Nanobody side chains against a DUF2019 domain

The surface this nanobody covers on its target, a DUF2019 domain-containing protein from Hyphomicrobiales, is made of helix faces bordered by a loop near the C-terminus. Every structure and effect here comes from computing and comparing modelled interfaces, not from measurement.

Target: MTKRTRYQDAATSELVALFETITTEQCDASWCWQASRYNRLFGQMVAICDELKSRAGDQRLALLPLLQSENVQVRLMAAIQLLALAPDQARSALESVVASGYMPQVADARGMLRALDEGTYVSQ

Starting nanobody: QVQLQESGGGLVQAGGSLRLSCAASGSDTFNYAMGWYRQAPGKQRELVAVILQFRTNYADSVKGRFTISRDNAKNTVYLQMDSLRPEDTAVYYCNAYDVVNEEGNYWGQGTQVTVSS

Folding the sequences together gives this model.
Amino acid sequence: MTKRTRYQDAATSELVALFETITTEQCDASWCWQASRYNRLFGQMVAICDELKSRAGDQRLALLPLLQSENVQVRLMAAIQLLALAPDQARSALESVVASGYMPQVADARGMLRALDEGTYVSQ
Amino acid sequence: QVQLQESGGGLVQAGGSLRLSCAASGSDTFNYAMGWYRQAPGKQRELVAVILQFRTNYADSVKGRFTISRDNAKNTVYLQMDSLRPEDTAVYYCNAYDVVNEEGNYWGQGTQVTVSS
Repeated sequence: MTKRTRYQDAATSELVALFETITTEQCDASWCWQASRYNRLFGQMVAICDELKSRAGDQRLALLPLLQSENVQVRLMAAIQLLALAPDQARSALESVVASGYMPQVADARGMLRALDEGTYVSQ
Repeated sequence: QVQLQESGGGLVQAGGSLRLSCAASGSDTFNYAMGWYRQAPGKQRELVAVILQFRTNYADSVKGRFTISRDNAKNTVYLQMDSLRPEDTAVYYCNAYDVVNEEGNYWGQGTQVTVSS
């Protein structure tokens, strides 16, 4: 019998805590020029969000408090995941990332905001 | 499975511009590391630019001249190449790497870019 993904058995609150830990580590990886580490953490973050999305009512809504995180990468990643569910709050969080001045997060948030304004991204 | 189709290559004078397109099908590639690589005759394939969501990285030789971008509604990635030089002459390949599963490394067939002096 093969091992299942570790995320499907975790409580929603545990997945939110793990999302925050992983995206906090992504912030460090981005500032230390550790692209391989950033990409590995990104894959883990997406897998967590896919599990949350598959749960009744789309449990990515549990990420809403993270739009107020002190960590700019946590806010950025949560905002992107929440664009389909809470578009006004997610957009405000993206704007707060731009205002923070932290590169590369500013550039990421500007890219997303421009894509939303131009219709070159469709949130899911 | 992801299928990639490049377009936009051609012959251009030094100092000119071209825009390459890479249309993806089979899966939504927003969470893939999408990239452009190039290979000149007799040389190894080299990274030109990569984008993950909107985070971009460039080879030093193209910084300030090339811009990678995406239109995720069309599942398409672009490479805008400005101030082209003869040394930019190569076959340009689109690449998609699935960072979630750390597998699935998909390549297009390539499009020729030729920069004449």

Numbering is sequential along each chain, not by an antibody scheme. Residues belong to the nanobody unless marked as the target's. Each variant is compared with the working design, the best so far.

1. Q: In CDR1, N31 lies against target F42 and V46. In CDR2, L52 touches target Y38 and F42, Q53 touches target F42, and R55 rests on target Y38 while forming a salt bridge with target D108. Is N31->I/L52->A/Q53->V/R55->G bad news for binding? A: Yes, predicted binding suffers, and the model cannot place the variant reliably. Alanine shortens a hydrophobic contact and glycine cannot form the salt bridge, but no one swap can be blamed.

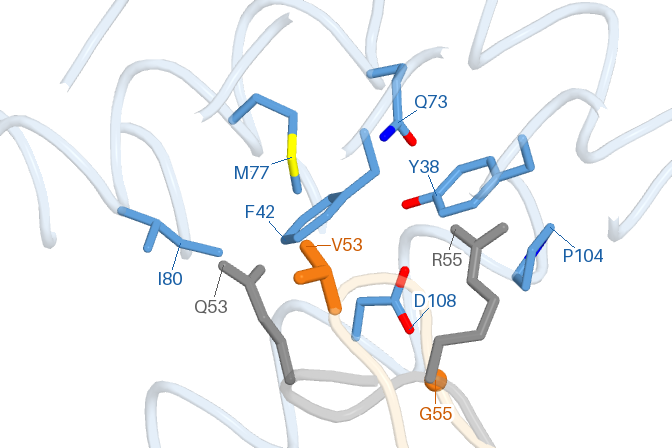
R55->G and Q53->V, overlaid on the earlier pose near target Y38, F42 and D108, with old side chains gray, new ones orange and target residues blue. The close-ups each come from a single predicted structure, whose polar contacts are dashed; only those that persist from model to model count as bonds in the text.

2. Q: D28 hydrogen-bonds to target Q124, N31 and Q53 flank target F42, and F54 covers target G111, M112 and A115. Which way, if any, does D28->S/N31->D/Q53->V/F54->H move binding? A: Downward, by prediction, with no dependable pose. Histidine and aspartate bring more polarity to nonpolar patches, which may contribute.

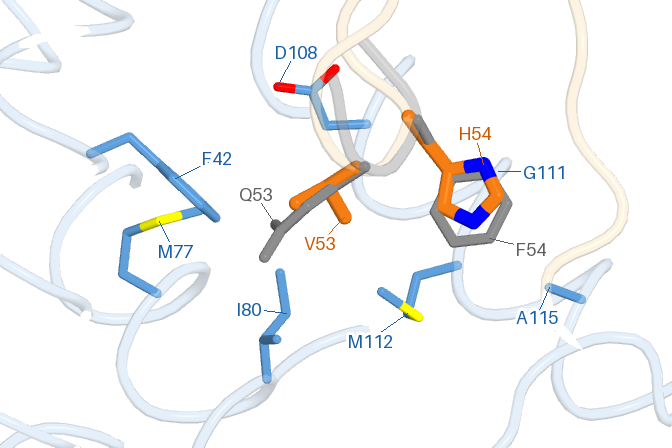
F54->H and Q53->V with target F42, G111, M112 and A115.

3. Q: V99, in CDR3, sits against target N39 and F42. Is V99->P expected to enhance or reduce affinity? A: It is expected to enhance it greatly. Proline keeps target F42 and trades target N39 for G43, which neighbouring V100 now reaches too. Glycine leaves a helix surface open, and the compact ring probably settles there while stiffening the loop. This becomes the working design.

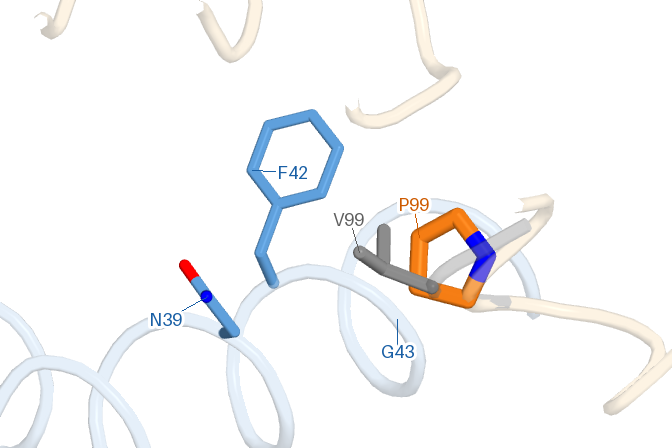
V99->P with target N39, F42 and G43.

4. Q: Q53 leans on target F42. How does Q53->R fare against the working design? A: It fares far worse in the prediction, and its placement is uncertain. A longer, charged side chain may be hard to fit beside this aromatic ring.

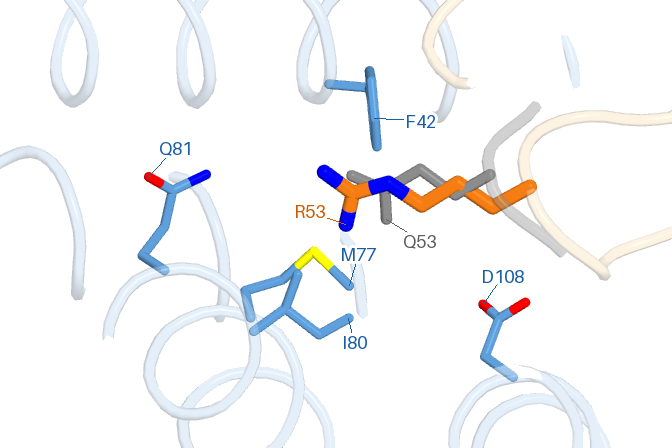
Q53->R with target F42, M77 and I80.

5. Q: D28 bonds to target Q124, while A33 in CDR1 and N101 and G104 in CDR3 make no steady contact. Does D28->N/A33->L/N101->D/G104->Y spell trouble for binding? A: No, predicted binding rises sharply. N28 keeps the hydrogen bond, L33 grazes target N39, D101 brushes target T2, K3 and R4, and Y104 has no lasting contact. V100 also gains target R4. An acid may suit that basic stretch, but the credit belongs to the set. All four swaps join P99 in the working design.

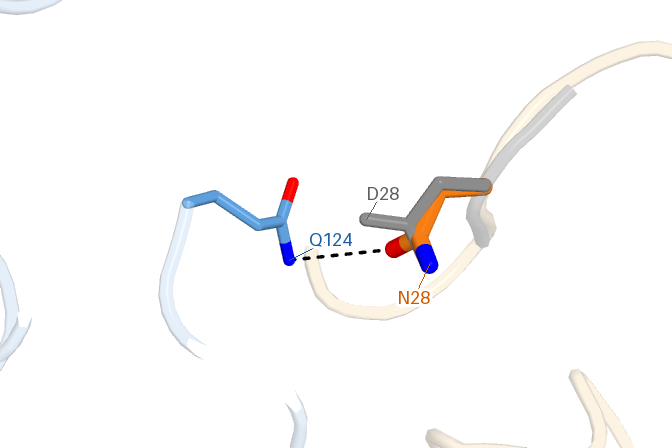
D28->N with target Q124.

6. Q: N28 bonds to target Q124, F54 covers the patch around target M112, and R55 and CDR3's E102 form salt bridges with target D108 and K3, respectively. In what direction does N28->G/F54->E/R55->W/E102->R move binding? A: Steeply downward in the model, which finds no trustworthy pose. Giving up both charge pairs and putting an acid on a nonpolar patch are plausible causes.

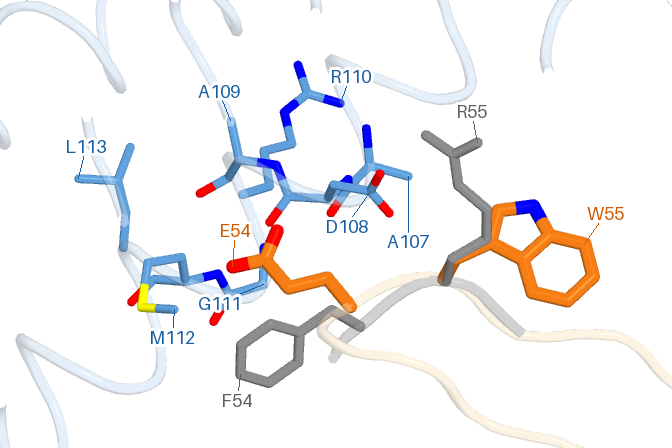
R55->W and F54->E, overlaid on the earlier pose near target D108, G111 and M112.

7. Q: L52 nestles against target Y38 and F42. Should L52->H enhance or reduce affinity? A: It is expected to reduce it severely, and no convincing complex emerges. A flat, polar ring probably cannot match leucine's hydrophobic fit against these aromatics.

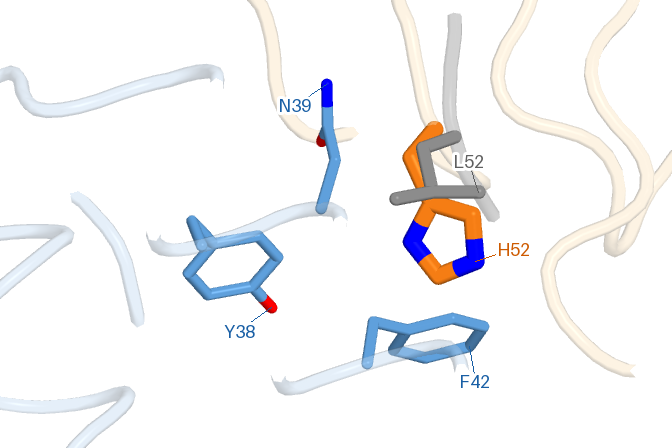
L52->H with target Y38, N39 and F42.

8. Q: How does L52->N fare against the same aromatic pair, target Y38 and F42? A: It is predicted to fare far worse, again without a settled pose. Asparagine is close to leucine in size and branching, which suggests that nonpolar character matters here.

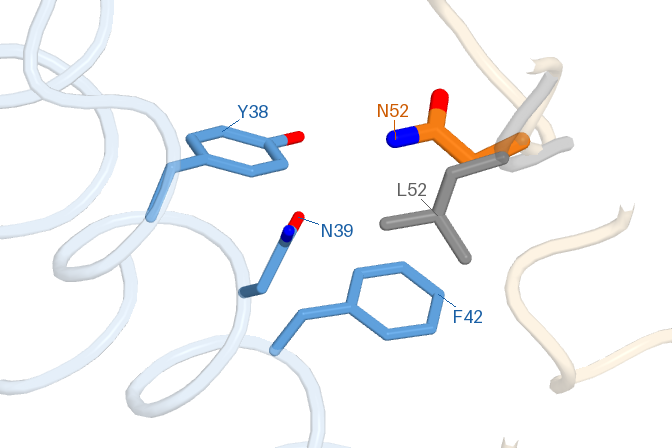
L52->N, overlaid on the earlier pose near target Y38, N39 and F42.

9. Q: T29 has no steady contact, L33 grazes target N39, L52 touches target Y38 and F42, and E102 pairs with target K3. Is T29->L/L33->E/L52->I/E102->D bad news? A: Yes, computed binding suffers. L29 stays off the target, E33 still grazes target N39, D102 keeps the salt bridge, and V100 adds target A47. I52 holds target F42 but loses Y38. Its different branching may explain the decline, though the other swaps could share the blame.

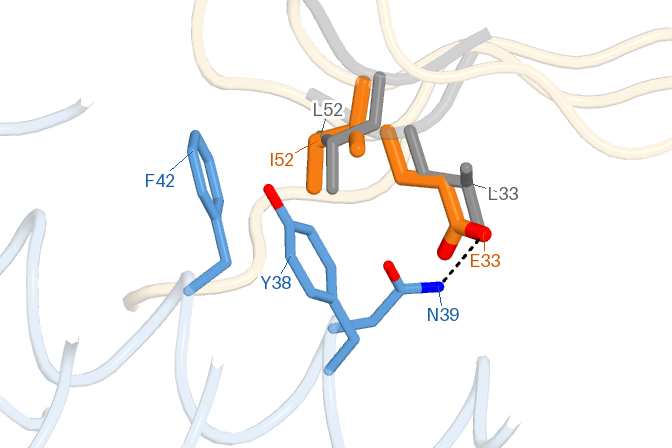
L52->I and L33->E with target Y38, N39 and F42.

10. Q: L52 and P99 both touch target F42, F54 lies over target M112, and R55 pairs with target D108. Where does L52->F/F54->N/R55->N/P99->V send binding? A: Far downward, according to the model, with the pose in doubt. Returning to valine undoes an earlier gain, and the asparagines supply neither a hydrophobic ring nor a positive charge, so several losses probably combine.

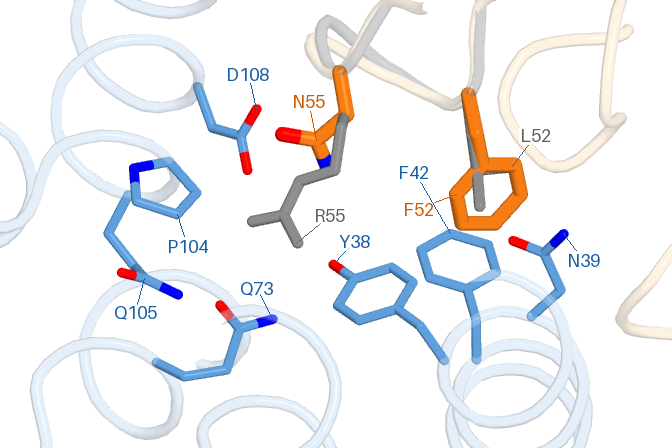
R55->N and L52->F, overlaid on the earlier pose near target Y38, F42 and D108.

11. Q: N28 bonds to target Q124, N31 and L52 border target F42, and F54 rests on target G111, M112 and A115. Is N28->I/N31->V/L52->K/F54->I likely to enhance or reduce affinity? A: A large reduction is predicted, and the variant has no reliable placement. Isoleucine's side chain cannot hydrogen-bond at 28, and lysine puts charge where polar swaps have already fared poorly. Either could contribute.

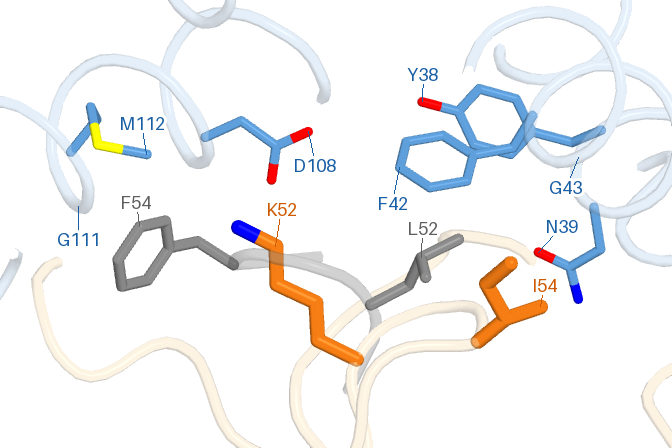
L52->K and F54->I with target Y38, F42, G111 and M112.

12. Q: L33 only skims target N39. How does L33->D fare? A: Far worse in the prediction, with no dependable pose. So light a contact does not explain this. Glutamate here kept a pose in variant 9, alongside other swaps, so charge alone seems insufficient. Aspartate may disturb the nanobody's local shape.

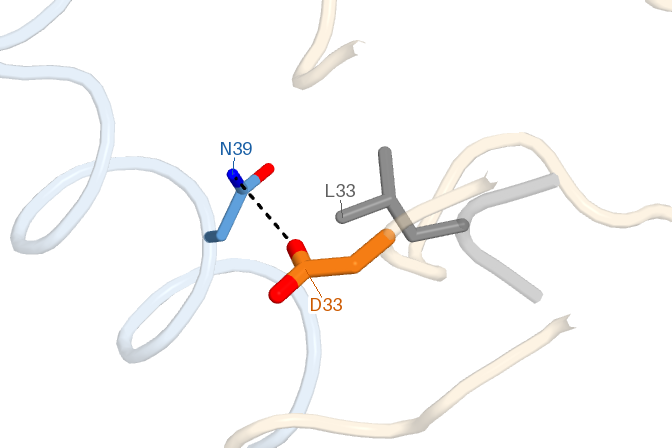
L33->D with target N39.

13. Q: P99 fits against target F42 and G43. Is P99->Y bad news for binding? A: Yes, predicted binding suffers badly. Tyrosine touches target N39 instead, and V100 loses target R4, although R55 gains a hydrogen bond to target Y38. The bulky ring probably cannot sit as close to the helix as proline does.

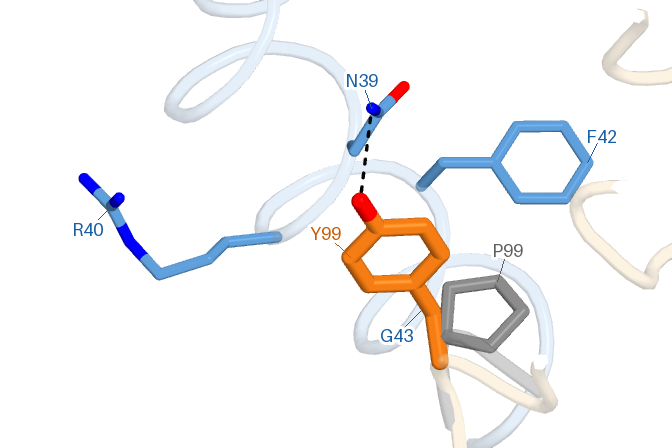
P99->Y with target N39, F42 and G43.

14. Q: F30 touches target Y121, F54 covers the target M112 patch, D98 skims target R4, and P99 meets target F42 and G43. Which way does F30->K/F54->Y/D98->N/P99->R move binding? A: Sharply downward in the model, leaving the pose uncertain. Long, charged side chains replace two nonpolar contacts, a likely cost that is not separated from the subtler swaps.

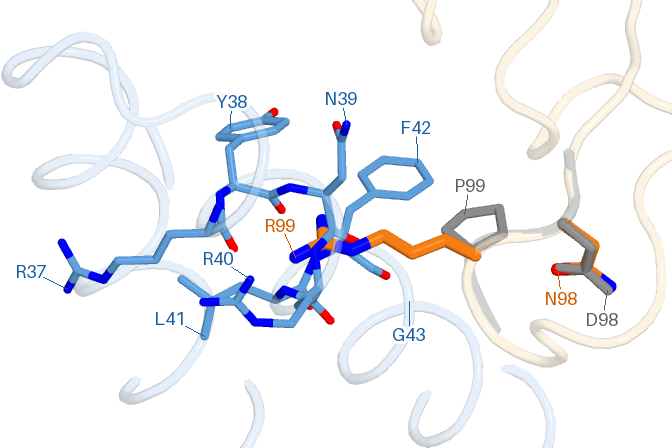
P99->R and D98->N, overlaid on the earlier pose near target N39, F42 and G43.

15. Q: N28 bonds to target Q124, T29 has no steady partner, L33 grazes target N39, and F54 spans target G111, M112 and A115. Is N28->D/T29->I/L33->A/F54->P expected to enhance or reduce affinity? A: To reduce it greatly, and no credible pose is predicted. D28 and A33 both occur in earlier designs that kept a pose, which casts some suspicion on proline's short reach and constrained backbone, without isolating it.

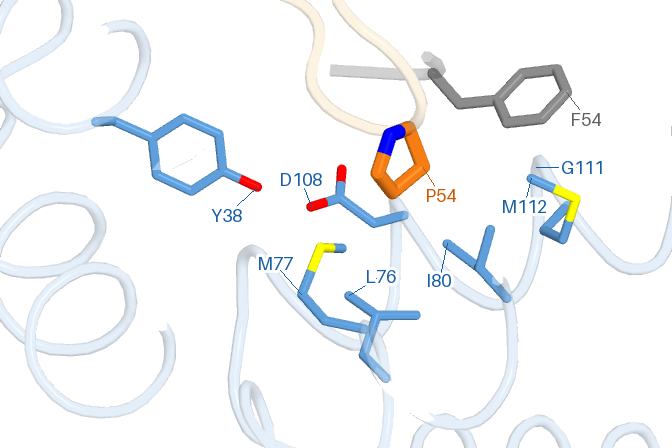
F54->P with target D108, G111 and M112.

16. Q: L33 skims target N39, Q53 touches target F42, F54 lies on target M112, and R55 meets target Y38 and D108. How does L33->I/Q53->S/F54->W/R55->K fare? A: Far worse by prediction, with no secure placement. The swaps broadly preserve chemical class, so size and shape may matter too, though their individual effects are unknown.

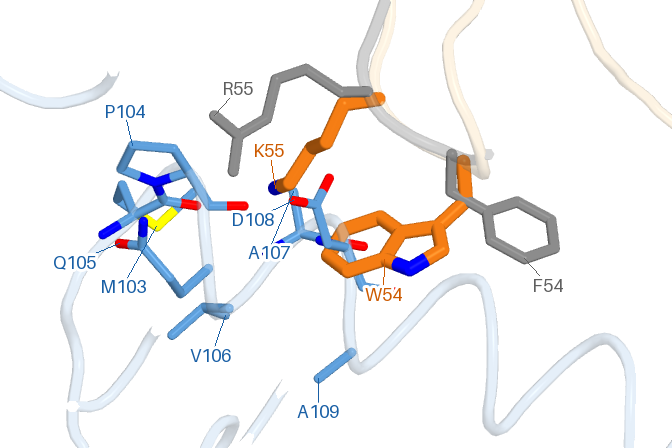
F54->W and R55->K, overlaid on the earlier pose near target P104, Q105 and D108.

The best design is variant 5, carrying D28->N/A33->L/V99->P/N101->D/G104->Y. It is predicted to bind far better than the start, with a confidently modelled interface.

Final nanobody: QVQLQESGGGLVQAGGSLRLSCAASGSNTFNYLMGWYRQAPGKQRELVAVILQFRTNYADSVKGRFTISRDNAKNTVYLQMDSLRPEDTAVYYCNAYDPVDEEYNYWGQGTQVTVSS

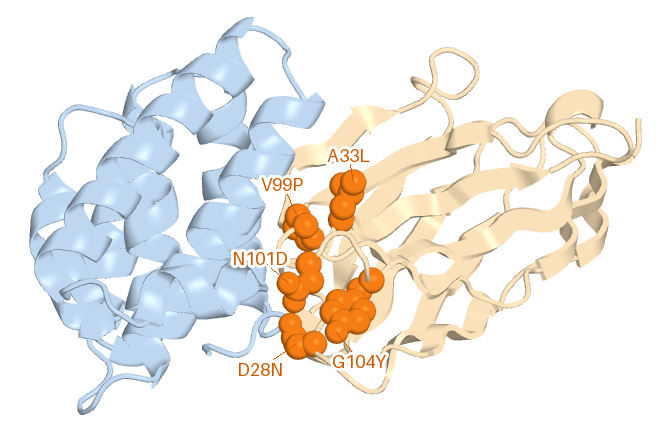
The final complex, with the target pale blue, the nanobody pale orange and side chains that differ from the start as orange spheres.

The predictions favor close, largely nonpolar cover of the target helix bearing Y38, F42, G43 and V46. Single swaps support compact proline at 99, leucine at 52, and glutamine over arginine at 53, with N31 and V100 completing this patch. They also favor leucine over aspartate at 33.

Around that centre, the favored design keeps aromatic F54 on target G111, M112 and A115, and F30 on target Y121. It pairs positive R55 with target D108 and negative E102 with target K3, and N28 hydrogen-bonds to target Q124. These positions change only in groups, so their individual needs are less certain. Framework N72 and A73, never varied, add backbone hydrogen bonds to target T120.

The predictions argue against polar residues at 52, arginine at 53, aspartate at 33 and a bulky ring at 99. More tentatively, they discourage giving up F54 or the salt bridges.